# A helical minibinder against profilin

An arginine, long and positively charged, stands on a strand in the middle of this site on profilin, an actin-binding protein of jawed vertebrates. Around it lie neighbouring strands, short loops and helices. The binder is a 65-residue minibinder that presents two helices to this surface. Every structure and every binding effect described here is a computational prediction, not a measurement.

Target sequence: MAGWNAYIDNLMADGTCQDAAIVGYKDSPSVWAAVPGKTFVNITPAEVAVLVGKDRSSFFVNGLTLGGQKCSVIRDSLLQDGEFTMDLRTKSTGGAPTFNITVTMTAKTLVLLMGKEGVHGGMINKKCYEMASHLRRSQY

Starting binder sequence: DREIEKKIMKIIIIIMQKLLQLLLKAYRKAEKNGEDSEPIYRAWDALDKAAFKVIEIYHERFDNQ

Folding the sequences together gives this model.
């Protein structure tokens, strides 16, 4: 979907984020647009199923993956009406830096955003929430 | 007892998640109303970092895979 890359460009424009994706979660989940060569472009249908699944507690214990990247779930309101956000952080081995992630849900998509090192989760949450609100006003 | 510790840590994580949600809602309300949201943002950021540390300790201690 050629127009979806413009939304990725918008999310990436201020230099605070390192990865972004828009993912269809209905029927046959697929990545509609993502930053090429990064993590979210590799998101699988199984990973989408974990994100949108009815079980909202196991991933706090077990974590989850996004494009194969192991993540801890910090807060989940992804399925909560009026909020629709989920905050995560990448897991690190060997002292590598970790990054904040927000996932948000619209009528047809998930919007995912990963911050650069040192970028606060609140900023990532706000950016992702605002993009999802825009898409919801456009019926997406 | 290790199982009791595991259950207590799970409860703490759930409580922290609920507190994060309350702070997030307060932050959004302050932003929407043009109120001073910076103290709420700072509290949210601090709790987010603390919650991540607690979750990492839980995984290291009890998540043997």

At the start, binder helix 1 runs past the target's F60, R75 and E83 to the target helix that carries N125, K126 and Y129. Binder helix 2 reaches from the target's H120 and G122, across I74 and R89, to V61 and K91. Each trial makes one replacement in the best design so far and is judged against that design.

## The H120 loop and the helix beside it

Trial 1 makes D45E in binder helix 2, and the result is level with the starting design by the score. The aspartate rests against the target's H120 and forms a hydrogen bond with it. Glutamate keeps the charge and the contact, but the longer side chain loses the hydrogen bond, which suggests that this bond contributes little. The replacement is not kept.

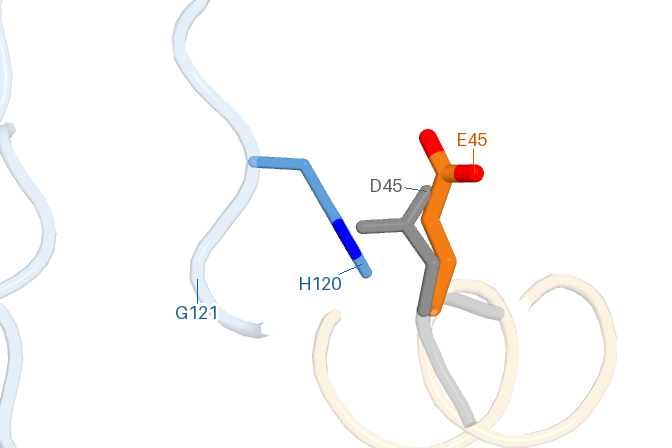
D45E beside the target's H120 and G121, with the old side chain in gray, the new one in orange and the target's residues in blue. These views use one predicted model apiece and draw its polar contacts as dashes; only those that persist from model to model count as bonds in the text.

Trial 2, R28Y in helix 1, is far inferior by the score and is dropped. The binder's arginine forms a salt bridge with the target's E83, makes a hydrogen bond to N125 and lies against Y129. With tyrosine, the binder cannot be placed reliably on the target, so there are no new contacts to interpret. Tyrosine offers bulk and a hydroxyl, but it probably cannot stand in for a flexible chain with a positive tip.

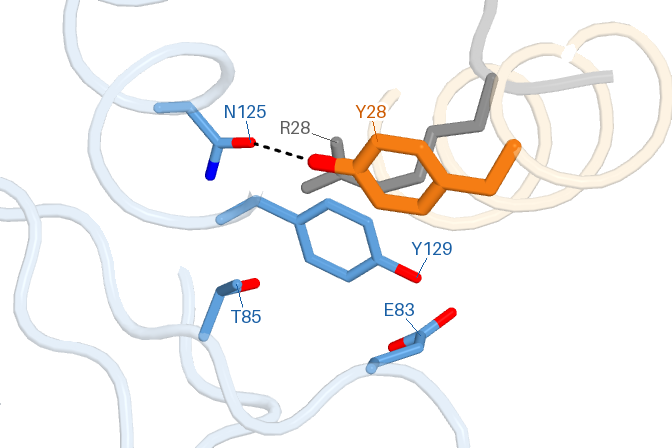
R28Y shown with the target's E83, T85, N125 and Y129.

In trial 3, L24Y gives a design that is inferior by the score. The binder's leucine, one turn before R28, sits against the target's R75 and E83. Tyrosine keeps that contact, extends to N125 and forms hydrogen bonds with T85 and N125. Nearby, the binder's L20 reaches I74 and its Q21 bonds to E83, but R28 loses its salt bridge with E83. The larger ring may disturb an ion pair that is worth more than the added contacts. Leucine stays.

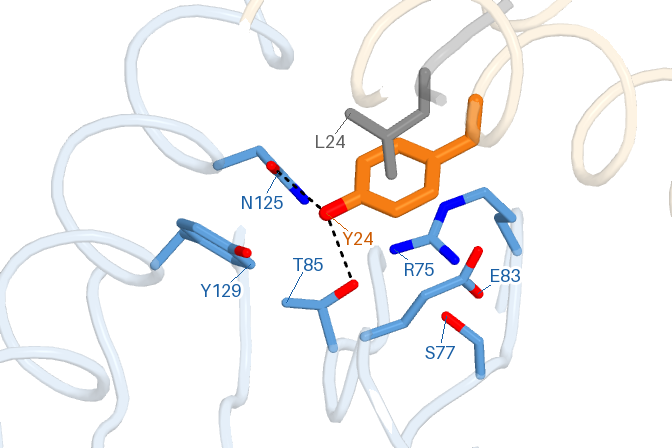
L24Y among the target's R75, S77, E83, T85, N125 and Y129.

Trial 4 tries R28L, which falls far below the starting design by the score. Once again the prediction finds no dependable arrangement for the complex. Leucine suits a helix and could mimic the nonpolar stem of arginine, but its side chain can neither pair with the target's E83 nor donate a hydrogen bond to N125. Hydrophobic surface alone appears insufficient, and arginine is retained.

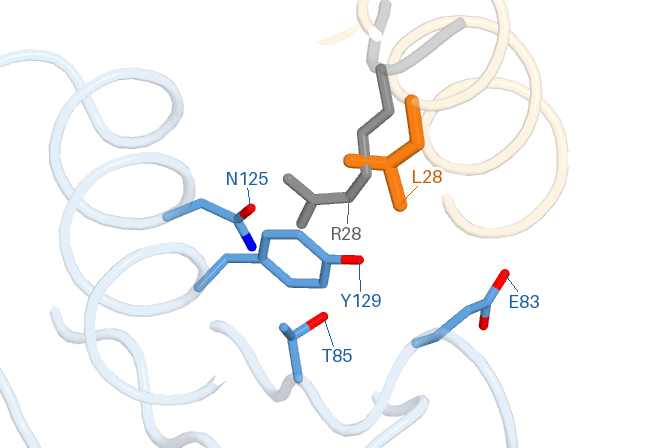
R28L with the target's E83, T85, N125 and Y129 drawn around it.

With D45G in trial 5, the score is essentially unchanged. Glycine gives up both the hydrogen bond and the side-chain contact with the target's H120, and makes no lasting contact of its own. An unfavorable approach between the binder's D48 and the target's D87 also disappears, which may offset a small loss. Taken with D45E, this suggests that position 45 is tolerant. The starting design remains the best so far.

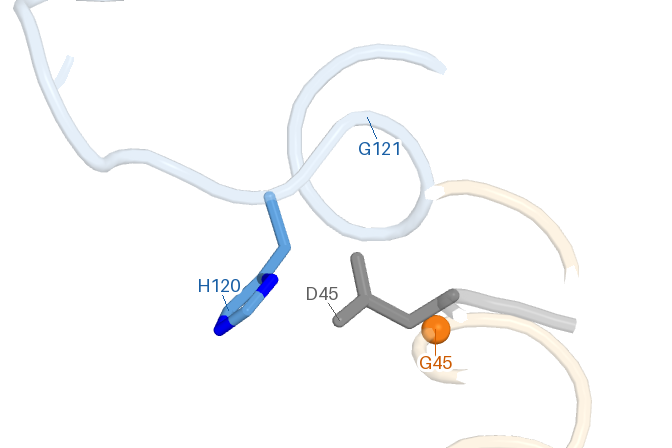
D45G next to the target's H120 and G121.

Trial 6 makes R28G, and the design is far inferior by the score. Removing the side chain leaves nothing at this position to meet the target's E83, N125 or Y129, and the binder's placement is again too uncertain to describe. Aromatic, aliphatic and absent side chains all fare similarly, so the likely common cause is the loss of arginine's charge and reach. Glycine is rejected.

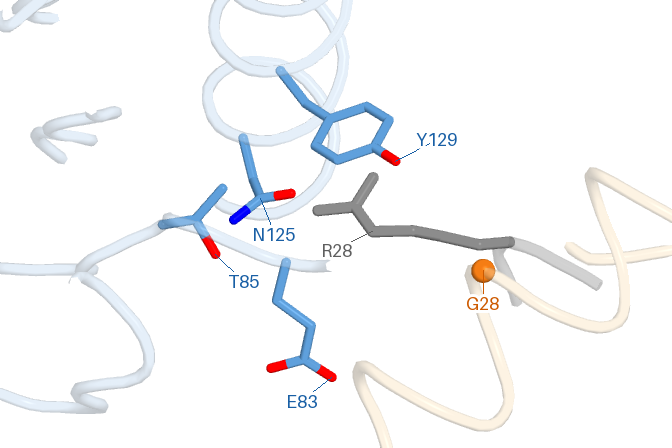
R28G and the target residues E83, T85, N125 and Y129.

Y41L, in trial 7, is superior by the score and becomes the best design so far. The binder's tyrosine in helix 2 touches only the target's G122, whereas leucine fits against H120, G122 and M123. Glycine leaves the surface of a helix exposed, and a smaller nonpolar partner plausibly settles there more closely.

The neighbours adjust too. The binder's W44 leaves N125 and gains contact with G121 and D87, while H59 no longer lies against K91. The binder's D48 trades its closeness to the like-charged D87 for a salt bridge with R89. The benefit may therefore come from how helix 2 sits as a whole.

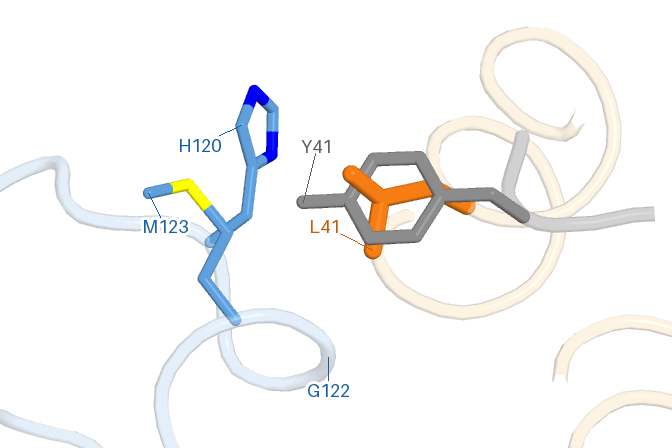
Y41L against the target's H120, G122 and M123.

## The strands carrying I74, R75 and R89

Trial 8 introduces D48P, which ties by the score with the best design so far. The binder's aspartate has a salt bridge to the target's R89 and a hydrogen bond to N100. Proline exchanges these for a nonpolar contact with I74. Elsewhere, the binder's I13 gains F60 and its E38 gains H120, while Q21 loosens from R75 and S77, and F52 from T98. Proline usually strains a helix, so the tie may reflect gains cancelling losses, or polar contacts that matter little. D48 stays.

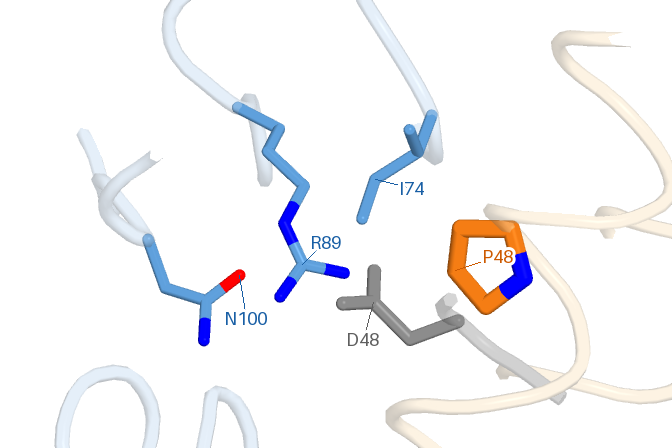
D48P shown with the target's I74, R89 and N100.

Trial 9, Q21T in helix 1, is far superior by the score, and threonine is carried forward along with L41. Glutamine lies along the target's R75 and forms hydrogen bonds with R75 and S77, whereas threonine only grazes them. In addition, the binder's D48 loses its links to R89 and N100, L41 leaves H120, and E31 comes near the like-charged E130. These contacts do not explain the gain. One possibility is that a shorter side chain leaves more room beside R75.

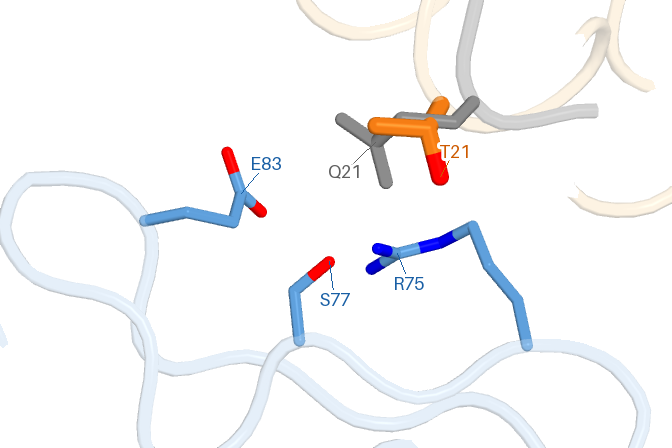
Q21T near the target's R75, S77 and E83.

## The flanks at S72 and K126

In trial 10, E56R proves inferior by the score and is discarded. The binder's glutamate, late in helix 2, forms a hydrogen bond with the target's S72, but arginine finds no stable partner. Losing that bond is the simplest explanation. A positive charge may also be poorly suited to a region that includes the target's K91.

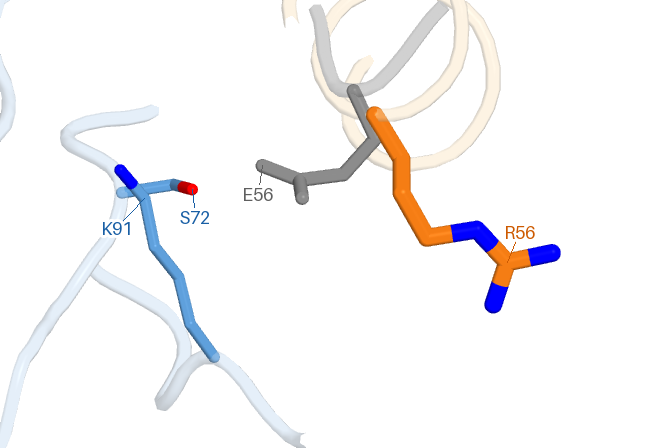
E56R alongside the target's S72 and K91.

Trial 11 makes Y27L, and the design ranks as inferior by the score. The binder's tyrosine only brushes the target's K126, and leucine is just as marginal against G122. Other binder residues shift: E31 settles against K126, D48 bonds to N100 and F52 meets T98, but D45 and H59 lose hydrogen bonds to the backbone of G122 and F60, respectively. Tyrosine may help indirectly by positioning the binder's helices, although the contacts do not settle this. Y27 is kept.

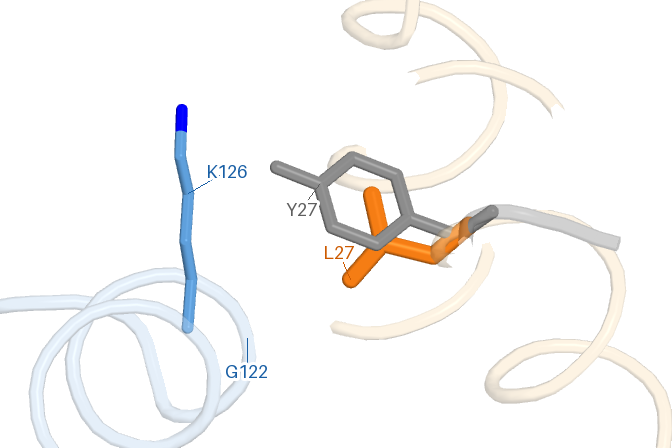
Y27L with the target's G122 and K126.

## Around F60, V61 and R75

Q17D, in trial 12, is superior by the score and joins L41 and T21 in the best design so far. By this stage the binder's glutamine makes only glancing contact with the target's I74 and R75. Aspartate nestles against F60 and R75 and forms a hydrogen bond with the backbone of D76. The binder's T21 also gains a hydrogen bond to R75, while I13 meets F60 and Y58 meets V61. A short acidic side chain seems to suit this spot, where it can accept a backbone hydrogen bond close to a positive residue.

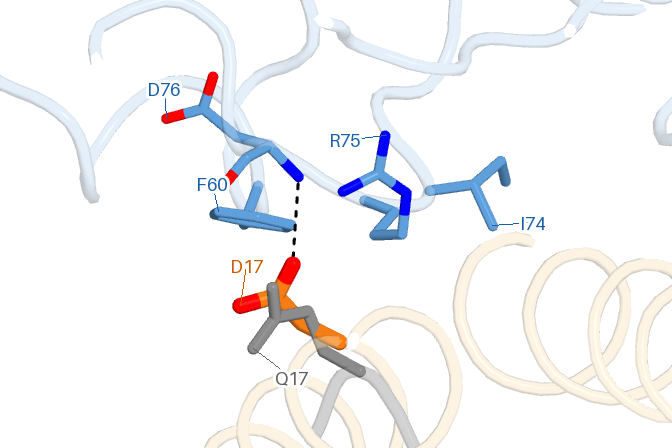
Q17D among the target's F60, I74, R75 and D76.

Trial 13 tests H59T, and the score hardly moves. The binder's histidine forms hydrogen bonds with the target's K91 and the backbone of V61. The shorter threonine only just reaches K91. These bonds sit at the edge of the interface, where water could readily replace them, which may explain why their loss costs so little. The replacement is not adopted.

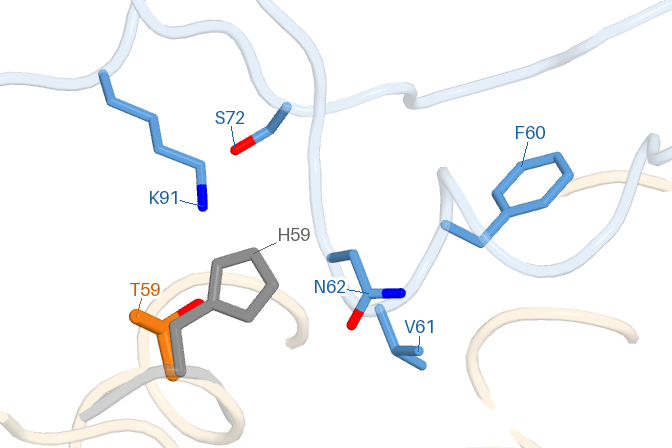
H59T with the target's F60, V61, N62, S72 and K91.

Trial 14, L20E, yields a design far inferior by the score. The binder's leucine lies against the target's R75. Glutamate touches both R75 and I74, but it also brings its negative charge close to D87. The hydrogen bonds from the binder's T21 to R75 and from its K49 to H120 are lost. Charge repulsion and the cost of partly burying a carboxylate probably outweigh any attraction to the arginine. L20 is retained.

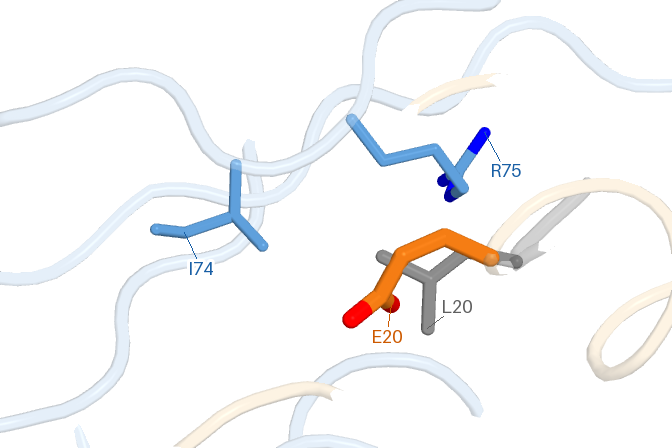
L20E against the target's I74 and R75.

For trial 15 the replacement is D17G, which is far inferior by the score. Glycine loses aspartate's fit against the target's F60 and its hydrogen bond to the D76 backbone, keeping only faint contact with I74 and R75. Farther away, the binder's Y27 gains contact with K126, and D45 bonds to H120 while K49 ceases to. Both glutamine and glycine engage this spot loosely, which supports a specific role for aspartate, and glycine may also destabilize the helix. D17 stays.

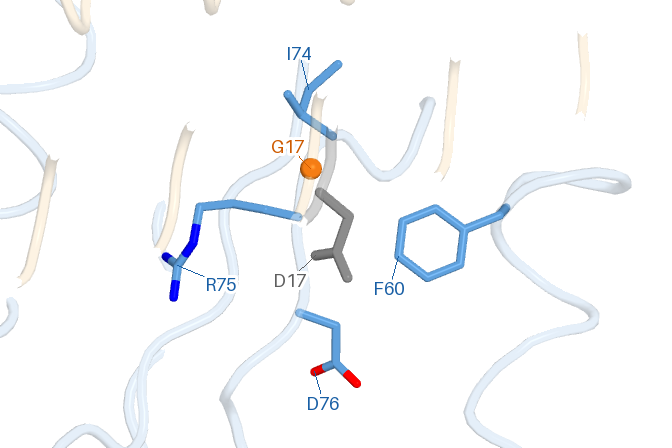
D17G shown with the target's F60, I74, R75 and D76.

## The charged pair K126 and E130

Trial 16 makes E31D, and by the score it is far inferior to the best design so far. The binder's glutamate forms a salt bridge with the target's K126 while lying near the negative E130. Aspartate, shorter by one carbon, loses the bridge but remains close to E130. Elsewhere the binder's D48 gains a hydrogen bond to N100, and K49 loses its bond to H120. The likely problem is that the repulsion persists without the attraction that balanced it, and the replacement is rejected.

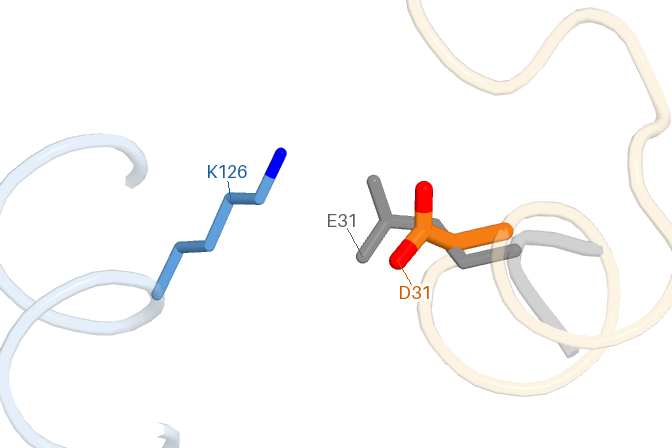
E31D beside the target's K126.

## The whole interface

The best design overall comes from trial 12 and combines Q17D, Q21T and Y41L. It is far superior to the starting design by the score, and its interface is predicted with confidence.

Final binder sequence: DREIEKKIMKIIIIIMDKLLTLLLKAYRKAEKNGEDSEPILRAWDALDKAAFKVIEIYHERFDNQ

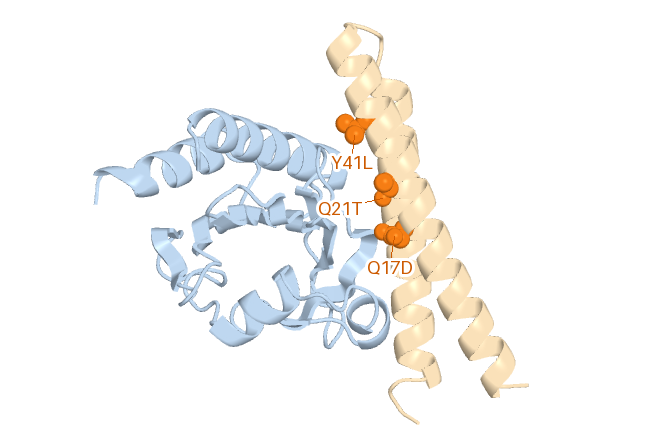
The whole final complex, with the target in pale blue, the binder in pale orange and the side chains that differ from the start as orange spheres.

## What the predictions favor against profilin

On binder helix 1, the predictions favor long charged side chains facing the target's E83 and K126: arginine at position 28, which also meets N125 and Y129, and glutamate at 31. Around the target's R75, they favor aspartate at 17, leucine at 20 and the compact threonine at 21. Leucine is preferred to tyrosine at 24, while tyrosine is preferred to leucine at 27.

On helix 2, they favor leucine at 41 over the target's G122, and glutamate at 56 for S72. The binder's W44, F52 and I55 cover the surface from G121 to I74 in the model, although no trial tests them. Positions 45, 48 and 59 tolerate the replacements tried, despite losing hydrogen bonds or a salt bridge.

The changes expected to weaken binding most are an uncharged residue at 28, a shorter acid at 31, glycine at 17 and an acid at 20, close to the target's D87. Arginine at 56 is also disfavored. Added contacts are a poor guide on their own here, and the predictions favor keeping the salt bridges to E83 and K126 intact while fitting short side chains around R75.